Side-chain swaps in a minibinder against a CAP-Gly domain-containing protein

The target is a CAP-Gly domain-containing protein from Clupeocephala, possibly a single domain of it.

Target sequence: MDLQIGHRVRVLLPTGRISTGTLRYLGQPHGSSDFYLGVELELAENVKEVGTYQGQCYFDCKPGHGAFVAFSKLLLAWE

Starting binder sequence: SRELREAERLAREAYRAAGVPPSPEEIEDLAAVVMLLRRLKREGRPLDPETYEALKRYQGPPFLVALERVRRQ

In silico complex, binder last:
């Protein structure tokens, strides 16, 4: 799998919606054993601190456009 | 890609079998789910229950059809 910051991604949100965005963070945030994606979504999801994980900011995005999702919720990625 | 085109075909078939007319966006969404399901099958990994329930709620009967067809391939 060829994932890089800036790639377009489709992800399954916790709400069950499938949304498109741009990958802004990829890694294991502090305190996690799982890989996570930080995604700047094309559509706002009205979640101000979704770009944070356990109180720490891992990426910047337009207000309300951030999503922090487990790697298992990645559906597709492309340049 | 060829794999994505095949996933789109399966998505259209799943909607047809479920008797649910899809929008183009709904086809794209289910095709993305098919790509995930086929990846999990290749890796020998299960679909986690939380993701299963979310997809069942979001996609409904067409998802269940697609899931069964991927399992039988």
């Amino acid at each position: 799998m060829d994932l890089q910051i800036g790639h377009r991604v489709r992800v399954l949100l916790p709400t069950g919606r499938i949304s498109t965005g741009t990958l802004r963070y990829l890694g294991q945030p502090h305190g996690s054993s799982d890989f996570y994606l930080g995604v700047e979504l094309e559509l706002a999801e009205n979640v101000k601190e979704v770009g944070t994980y356990q109180g720490q900011c891992y990426f910047d995005c337009k207000p309300g456009h951030g999503a922090f999702v487990a790697f298992s919720k990645l559906l597709l990625a492309w340049e | 890609s060829r794999e994505l085109r095949e996933a789109e075909r399966l998505a259209r078939e799943a909607y047809r079998a479920a008797g649910v007319p899809p929008s183009p966006e709904e086809i794209e969404d289910l095709a993305a789910v098919v790509m995930l399901l086929r990846r999990l099958k290749r890796e020998g990994r299960p679909l986690d229950p939380e993701t299963y329930e979310a997809l069942k709620r979001y996609q409904g009967p067409p998802f269940l059809v697609a899931l069964e067809r991927v399992r039988r391939q």

All structures and effects on binding described here are computed predictions, not measurements.

The first design carries Arg39→Tyr, which is predicted to weaken the association relative to its parent, the starting binder. In the parent, Arg39 reaches from helix 2 to lie against target Met1 and hydrogen-bond to the backbone of target Leu74. With tyrosine there, the binder cannot be placed on the target with confidence. A rigid phenol is probably a poor substitute for a long, flexible side chain with several hydrogen-bond donors.

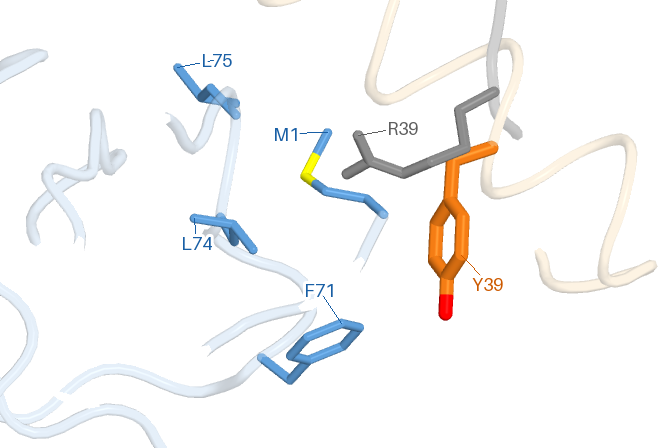
Arg39→Tyr with target Met1, Phe71, Leu74 and Leu75, showing the old side chain in gray, the new one in orange and the target's residues in blue. Dashes in these pictures mark polar contacts in a single prediction; some don't hold up in repeat predictions, and the text doesn't count them.

With Arg39→His + Glu50→Lys + Leu55→Gly, the binder is expected to underperform the parent. No reliable complex emerges, so we can only reason from what is removed. Histidine lacks the reach of Arg39, and glycine takes away the side chain that rests on target Leu12 while probably loosening helix 3. On the same helix, Glu50 only grazes target Lys73, but a lysine there would bring like charges together. Any of these could contribute.

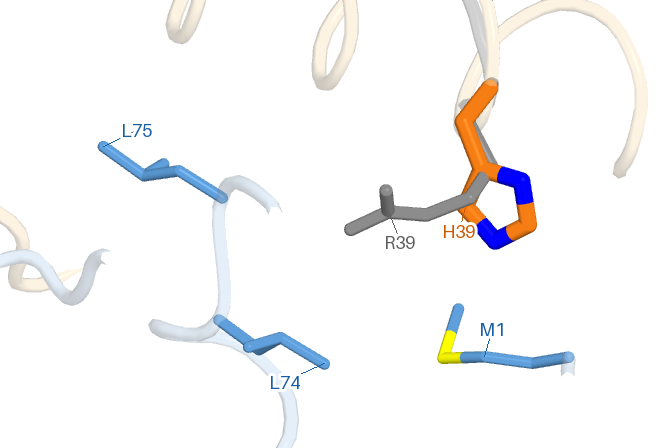
Arg39→His, with the variant superimposed on the parent's pose, beside target Met1, Leu74 and Leu75.

The set Glu28→Leu + Asp29→Glu + Met35→Gln also ranks below the parent in predicted binding. All lie on helix 2, where Glu28 brushes target Arg10, Asp29 forms a salt bridge with that arginine and touches target Ile18, and Met35 lies against target Leu76. The swaps remove a negative charge, lengthen the bridging side chain and make a hydrophobic contact polar. The variant has no well-defined binding mode, and the effects cannot be separated.

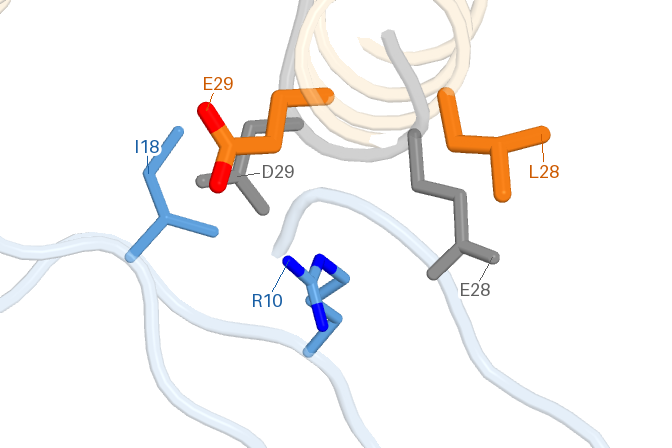
Glu28→Leu + Asp29→Glu with target Arg10 and Ile18.

The Ala32→Asp variant's engagement with the target is predicted to fade. Ala32, on helix 2, sits against target Leu75 and Leu76, and the aspartate version finds no convincing placement. The likely trouble is that a carboxylate pressed against leucines must shed water without gaining a polar partner.

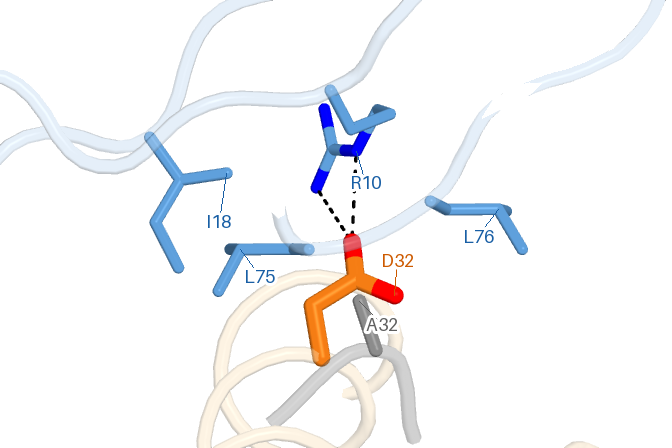
Ala32→Asp with target Arg10, Ile18, Leu75 and Leu76.

What Arg57→Asp does to modelled binding is reduce it. Arg57, on helix 3, makes only glancing contact with Pro14 and Thr15 in a target loop, yet the variant's position on the target becomes uncertain. Such marginal contacts do not explain the loss.

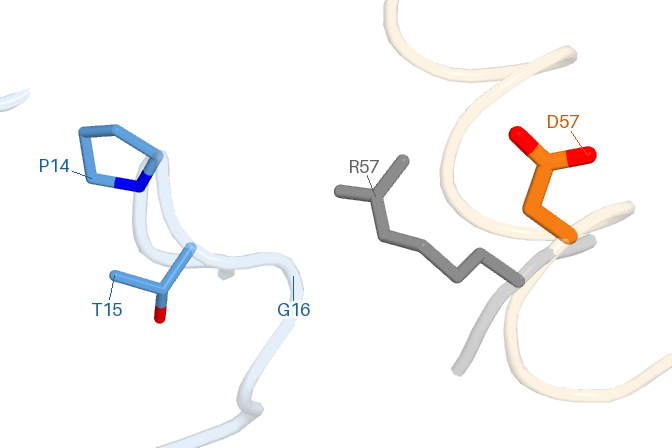
Arg57→Asp with target Pro14, Thr15 and Gly16.

On its own, Asp29→Glu renders the binder less sticky in the prediction. The charge is unchanged, but there is no longer a trustworthy model of the complex. Aspartate seems to have the length needed to pair with target Arg10 while lying against target Ile18, and an extra methylene may spoil that fit. This swap could therefore account for some of the earlier loss in the set that included it.

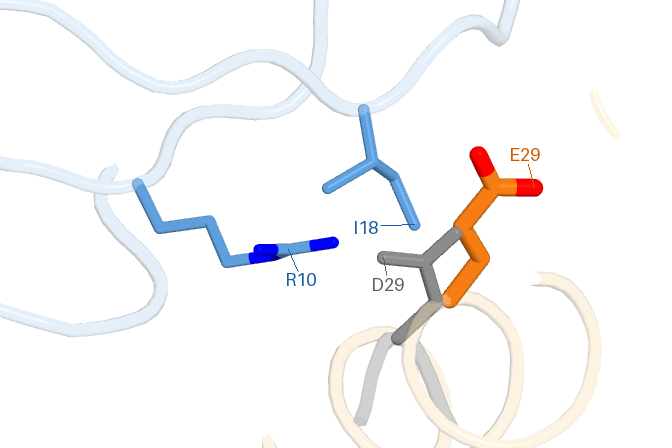
Asp29→Glu with target Arg10 and Ile18.

Relative to the parent, Glu28→Arg weakens the computed association. Glu28 has little direct contact with target Arg10, but charges act at a distance, and the reversal may turn a mild attraction into repulsion. That remains an inference, since the variant does not settle into a clear position.

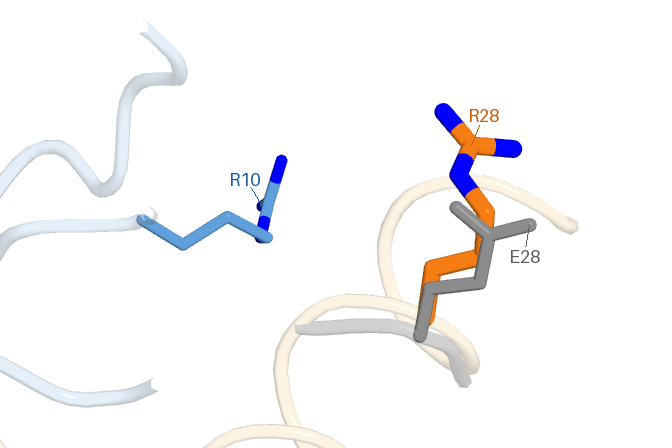
Glu28→Arg with target Arg10.

With Leu55→Ile, the binder is predicted to underperform the parent. Leu55 meets Leu12 on a target strand, whereas the isoleucine variant cannot be placed reliably. The two side chains match in size and are both hydrophobic, which points to shape: branching next to the backbone may shift the contact surface and suit the helix less well.

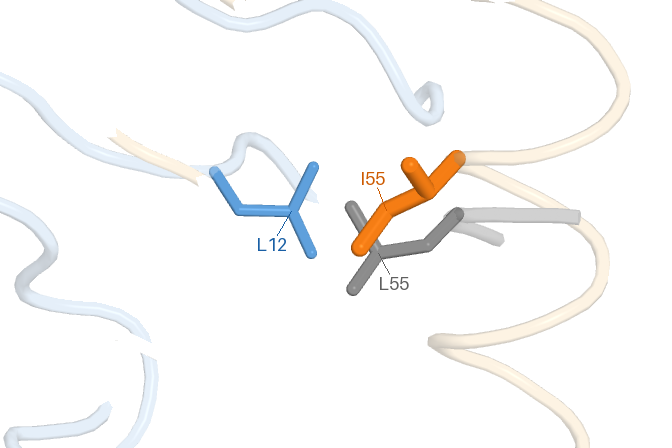
Leu55→Ile with target Leu12.

The pair Ala32→Leu + Leu36→Trp far outperforms the parent in predicted binding. Both sit on helix 2, a turn apart. Leu32 keeps alanine's contacts with target Leu75 and Leu76 and extends to target Arg10 and Ile18. Where Leu36 rested on target Leu75, Trp36 spreads across target Leu12, Lys73 and Leu75 and hydrogen-bonds to the backbone of target Ser72. An indole suits such a spot because it combines a broad nonpolar face with an NH donor.

Elsewhere, binder Arg39 gains a hydrogen bond to the same Ser72 backbone and binder Tyr58 gains one to target Arg17, while binder Met35 comes off target Leu76. The larger side chains appear to fill an underpacked interface, though neither can be credited alone. This design becomes the parent.

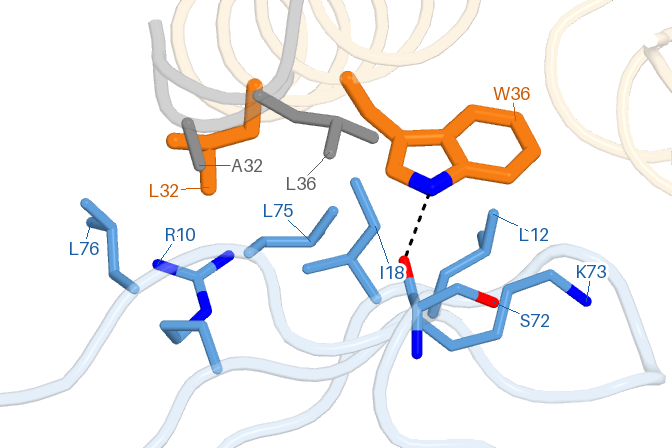
Ala32→Leu + Leu36→Trp with target Arg10, Leu12, Ile18, Ser72, Lys73, Leu75 and Leu76.

The Tyr58→Glu variant's engagement is expected to intensify. Tyr58, on helix 3, lies against target Gly16 and Arg17 and hydrogen-bonds to the arginine. Glutamate stays against both and forms a salt bridge with Arg17, suggesting that a complementary charge is worth more here than an aromatic ring. Glu58 is carried forward with Leu32 and Trp36.

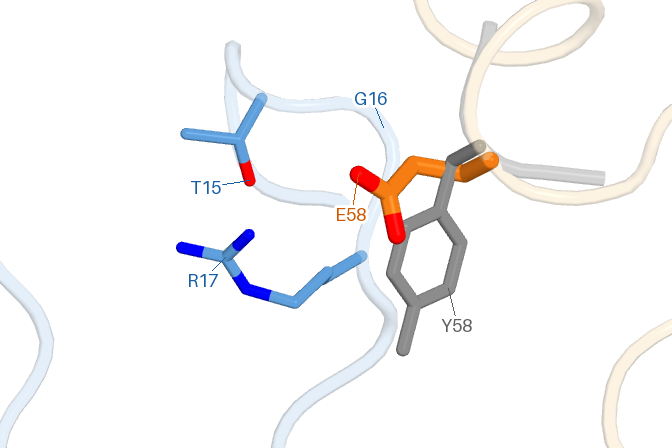
Tyr58→Glu with target Thr15, Gly16 and Arg17.

The effect of Trp36→Thr + Arg39→Phe is a sharp reduction in predicted binding. In the parent, Trp36 covers target Leu12, Lys73 and Leu75 and bonds to the target backbone at Ser72, while Arg39 bonds to it at Ser72 and Leu74. Threonine is too small to cover that surface, and the phenylalanine side chain has no donor. The variant yields no dependable complex, plausibly because packing and hydrogen bonding suffer together.

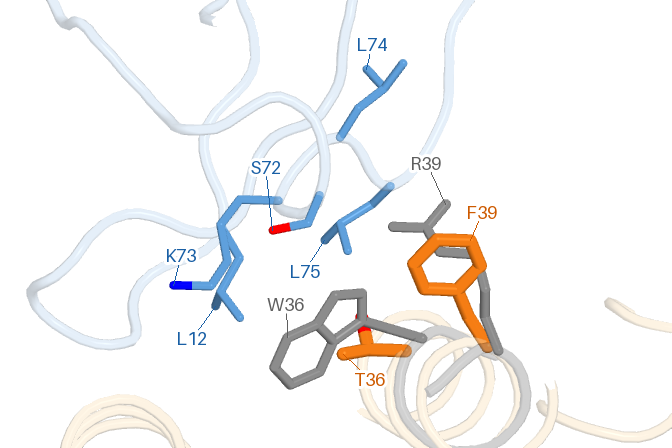
Trp36→Thr + Arg39→Phe, overlaid on the parent's pose, with target Leu12, Ser72, Lys73, Leu74 and Leu75.

Arg39→Phe + Leu55→Pro makes the modelled binder much less sticky than the parent. The donors that reach the target backbone at Ser72 and Leu74 are again removed, and proline both replaces the leucine on target Leu12 and risks kinking helix 3. Whichever matters more, keeping Trp36 is not enough to preserve a clear binding mode.

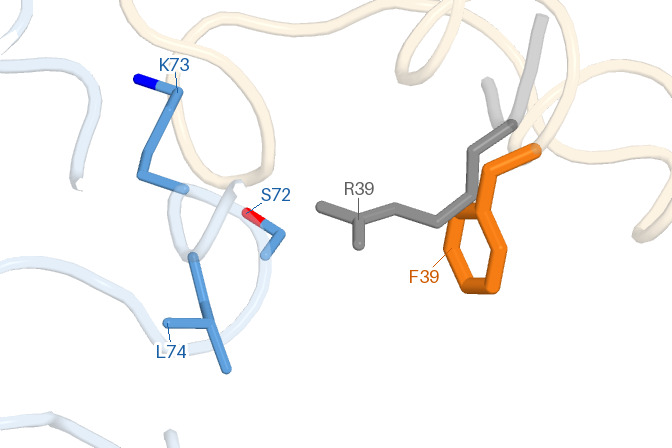
Arg39→Phe, overlaid on the parent's pose, with target Ser72, Lys73 and Leu74.

Relative to the parent, Leu55→Tyr + Glu58→Tyr greatly weakens the predicted association. Returning to Tyr58 gives up the salt bridge with target Arg17, and Tyr55 puts a bulky ring with a polar tip where leucine met target Leu12. The binder's placement is now uncertain. Because an earlier parent accommodated Tyr58, I suspect Tyr55 adds to the damage, but it is not tested alone.

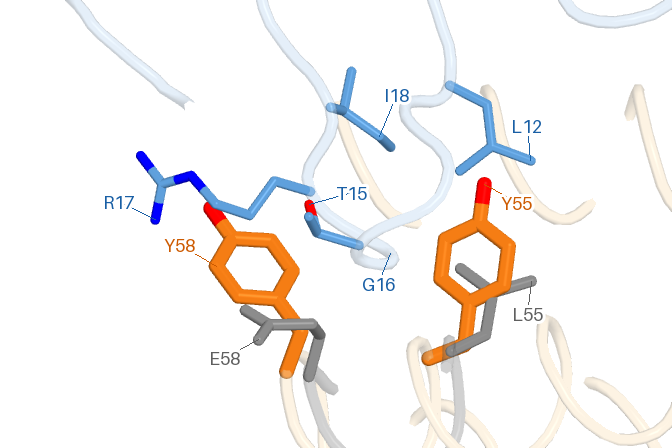
Leu55→Tyr + Glu58→Tyr with target Leu12, Thr15, Gly16, Arg17 and Ile18.

With Trp36→Lys + Leu55→Ser + Arg57→His, the binder is computed to fall far short of the parent. Trp36 and Leu55 both cover target Leu12, and polar replacements would strip that cover while setting a positive charge near target Lys73. Arg57 merely skims target Thr15, although its earlier swap warns against dismissing it. With no reliable structure for the variant, the blame cannot be divided.

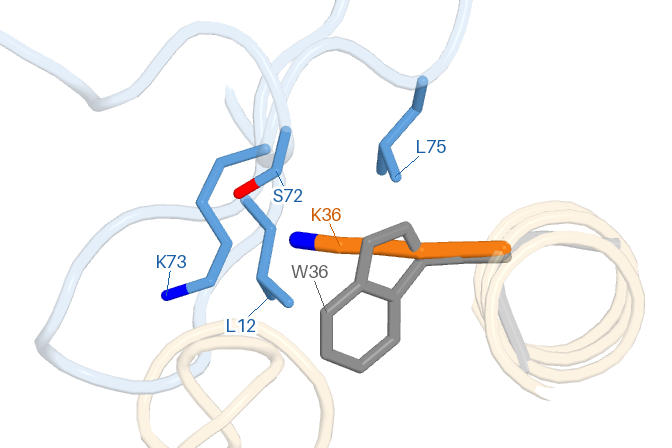
Trp36→Lys, superimposed on the parent's pose, with target Leu12, Ser72, Lys73 and Leu75.

The pair Leu32→Val + Glu58→Lys ranks far below the parent in predicted binding. In this parent Leu32 lies against target Arg10 and Ile18; valine keeps Arg10 and meets target Leu75 and Leu76, but misses Ile18. Lys58 still touches target Gly16 but loses both the packing and the salt bridge with target Arg17, as one would expect of like charges. Binder Trp36 also leaves target Lys73, and binder Arg39 loses its bond to the backbone of target Ser72, so the disturbance seems to spread beyond the swapped sites.

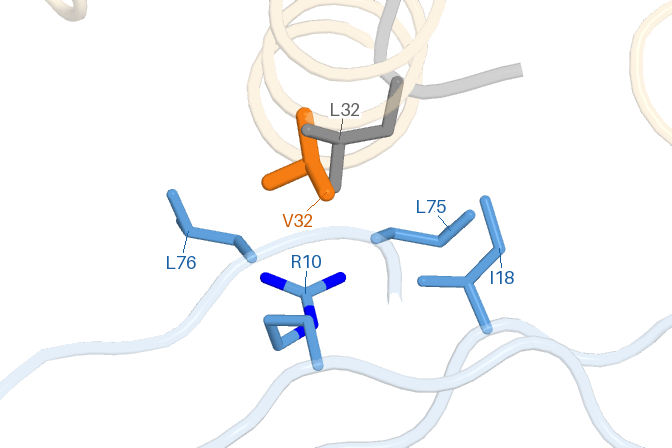
Leu32→Val with target Arg10, Ile18, Leu75 and Leu76.

The Val20→Pro + Val33→Leu + Arg45→Glu variant's engagement is predicted to intensify. On helix 2, Val33 hardly reaches target Ile18, whereas the longer leucine sits against it. The other swaps are in binder loops: position 20 has no persistent target contact before or after, and Glu45 gives up arginine's faint touch on target Ser72.

Binder Glu25 gains a salt bridge with target Arg10, and binder Gln59 a hydrogen bond to the backbone of target Gly16. In exchange, binder Leu32 leaves target Ile18 and binder Thr51 loses its hydrogen bond to target Lys73. Leu33 offers the most direct explanation, but the loop swaps may contribute through rigidity or charge. All three pass into the new parent.

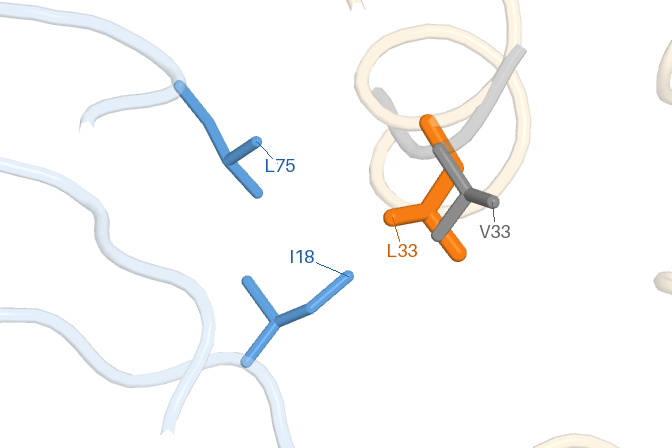
Val33→Leu with target Ile18 and Leu75.

What Leu33→Val + Leu55→Phe does to predicted binding is reduce it steeply. Valine again scarcely reaches target Ile18, while Phe55 still rests on target Leu12. Binder Glu25 loses its salt bridge with target Arg10, and binder Leu32 and Trp36 come away from target Leu75 and Lys73, respectively. New polar contacts, from binder Asp48 and Thr51 to target Lys73 and from binder Arg57 to the backbone of target Thr15, do not compensate. Shrinking one side chain while enlarging another may shift the helices on the target, and the parent is kept.

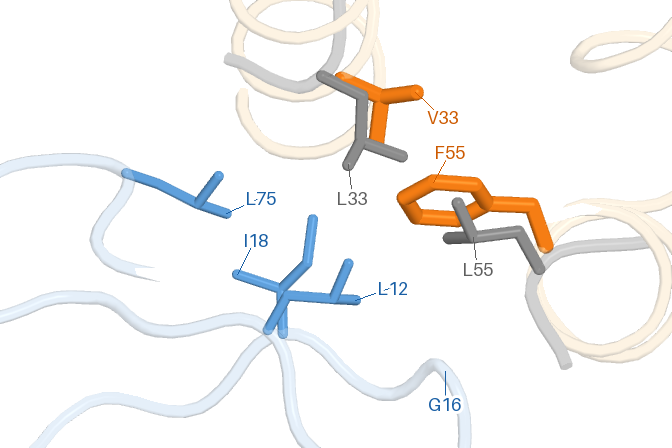
Leu33→Val + Leu55→Phe with target Leu12, Gly16, Ile18 and Leu75.

The best design overall carries Val20→Pro + Ala32→Leu + Val33→Leu + Leu36→Trp + Arg45→Glu + Tyr58→Glu. Its predicted binding is far better than the starting binder's, and its interface is modelled with confidence.

Final binder sequence: SRELREAERLAREAYRAAGPPPSPEEIEDLALLVMWLRRLKREGEPLDPETYEALKREQGPPFLVALERVRRQ

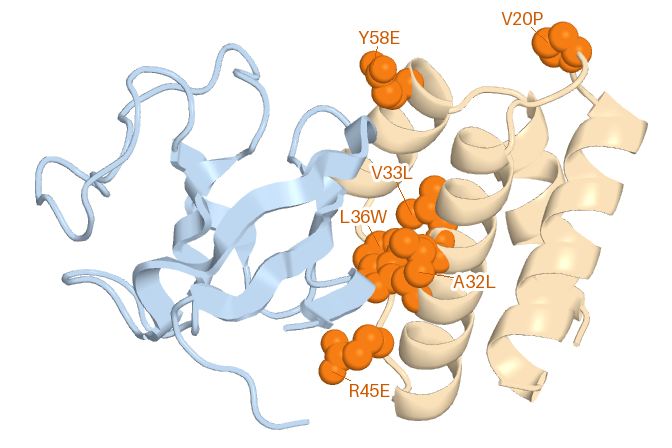
The whole final complex, with the target in pale blue, the binder in pale orange and the side chains that differ from the start as orange spheres.

The predictions favor a well-filled hydrophobic center against this target. On binder helix 2, that means Leu32 against target Arg10, Leu75 and Leu76, Leu33 against target Ile18, and Trp36 across target Leu12, Lys73 and Leu75 with a hydrogen bond to the Ser72 backbone. These residues arrive in combinations, so their individual shares are unknown. On helix 3, the preferred partner for target Leu12 is Leu55, where even isoleucine does worse, and Thr51 adds packing against target Lys73.

Around that center, the predictions favor acidic side chains facing the target's arginines: binder Glu25 and the short Asp29 at Arg10, and binder Glu58 at Arg17. They also favor hydrogen bonds to the target's backbone, from binder Arg39 to Ser72 and Leu74 and from binder Gln59 to Gly16. On the evidence of single swaps, they disfavor aspartate at binder positions 32 and 57, glutamate at 29, arginine at 28 and tyrosine at 39. The combined swaps also argue, less directly, against shrinking positions 32, 33 or 36, putting polar, aromatic or helix-breaking residues at 55, and placing a positive charge at 36 or 58.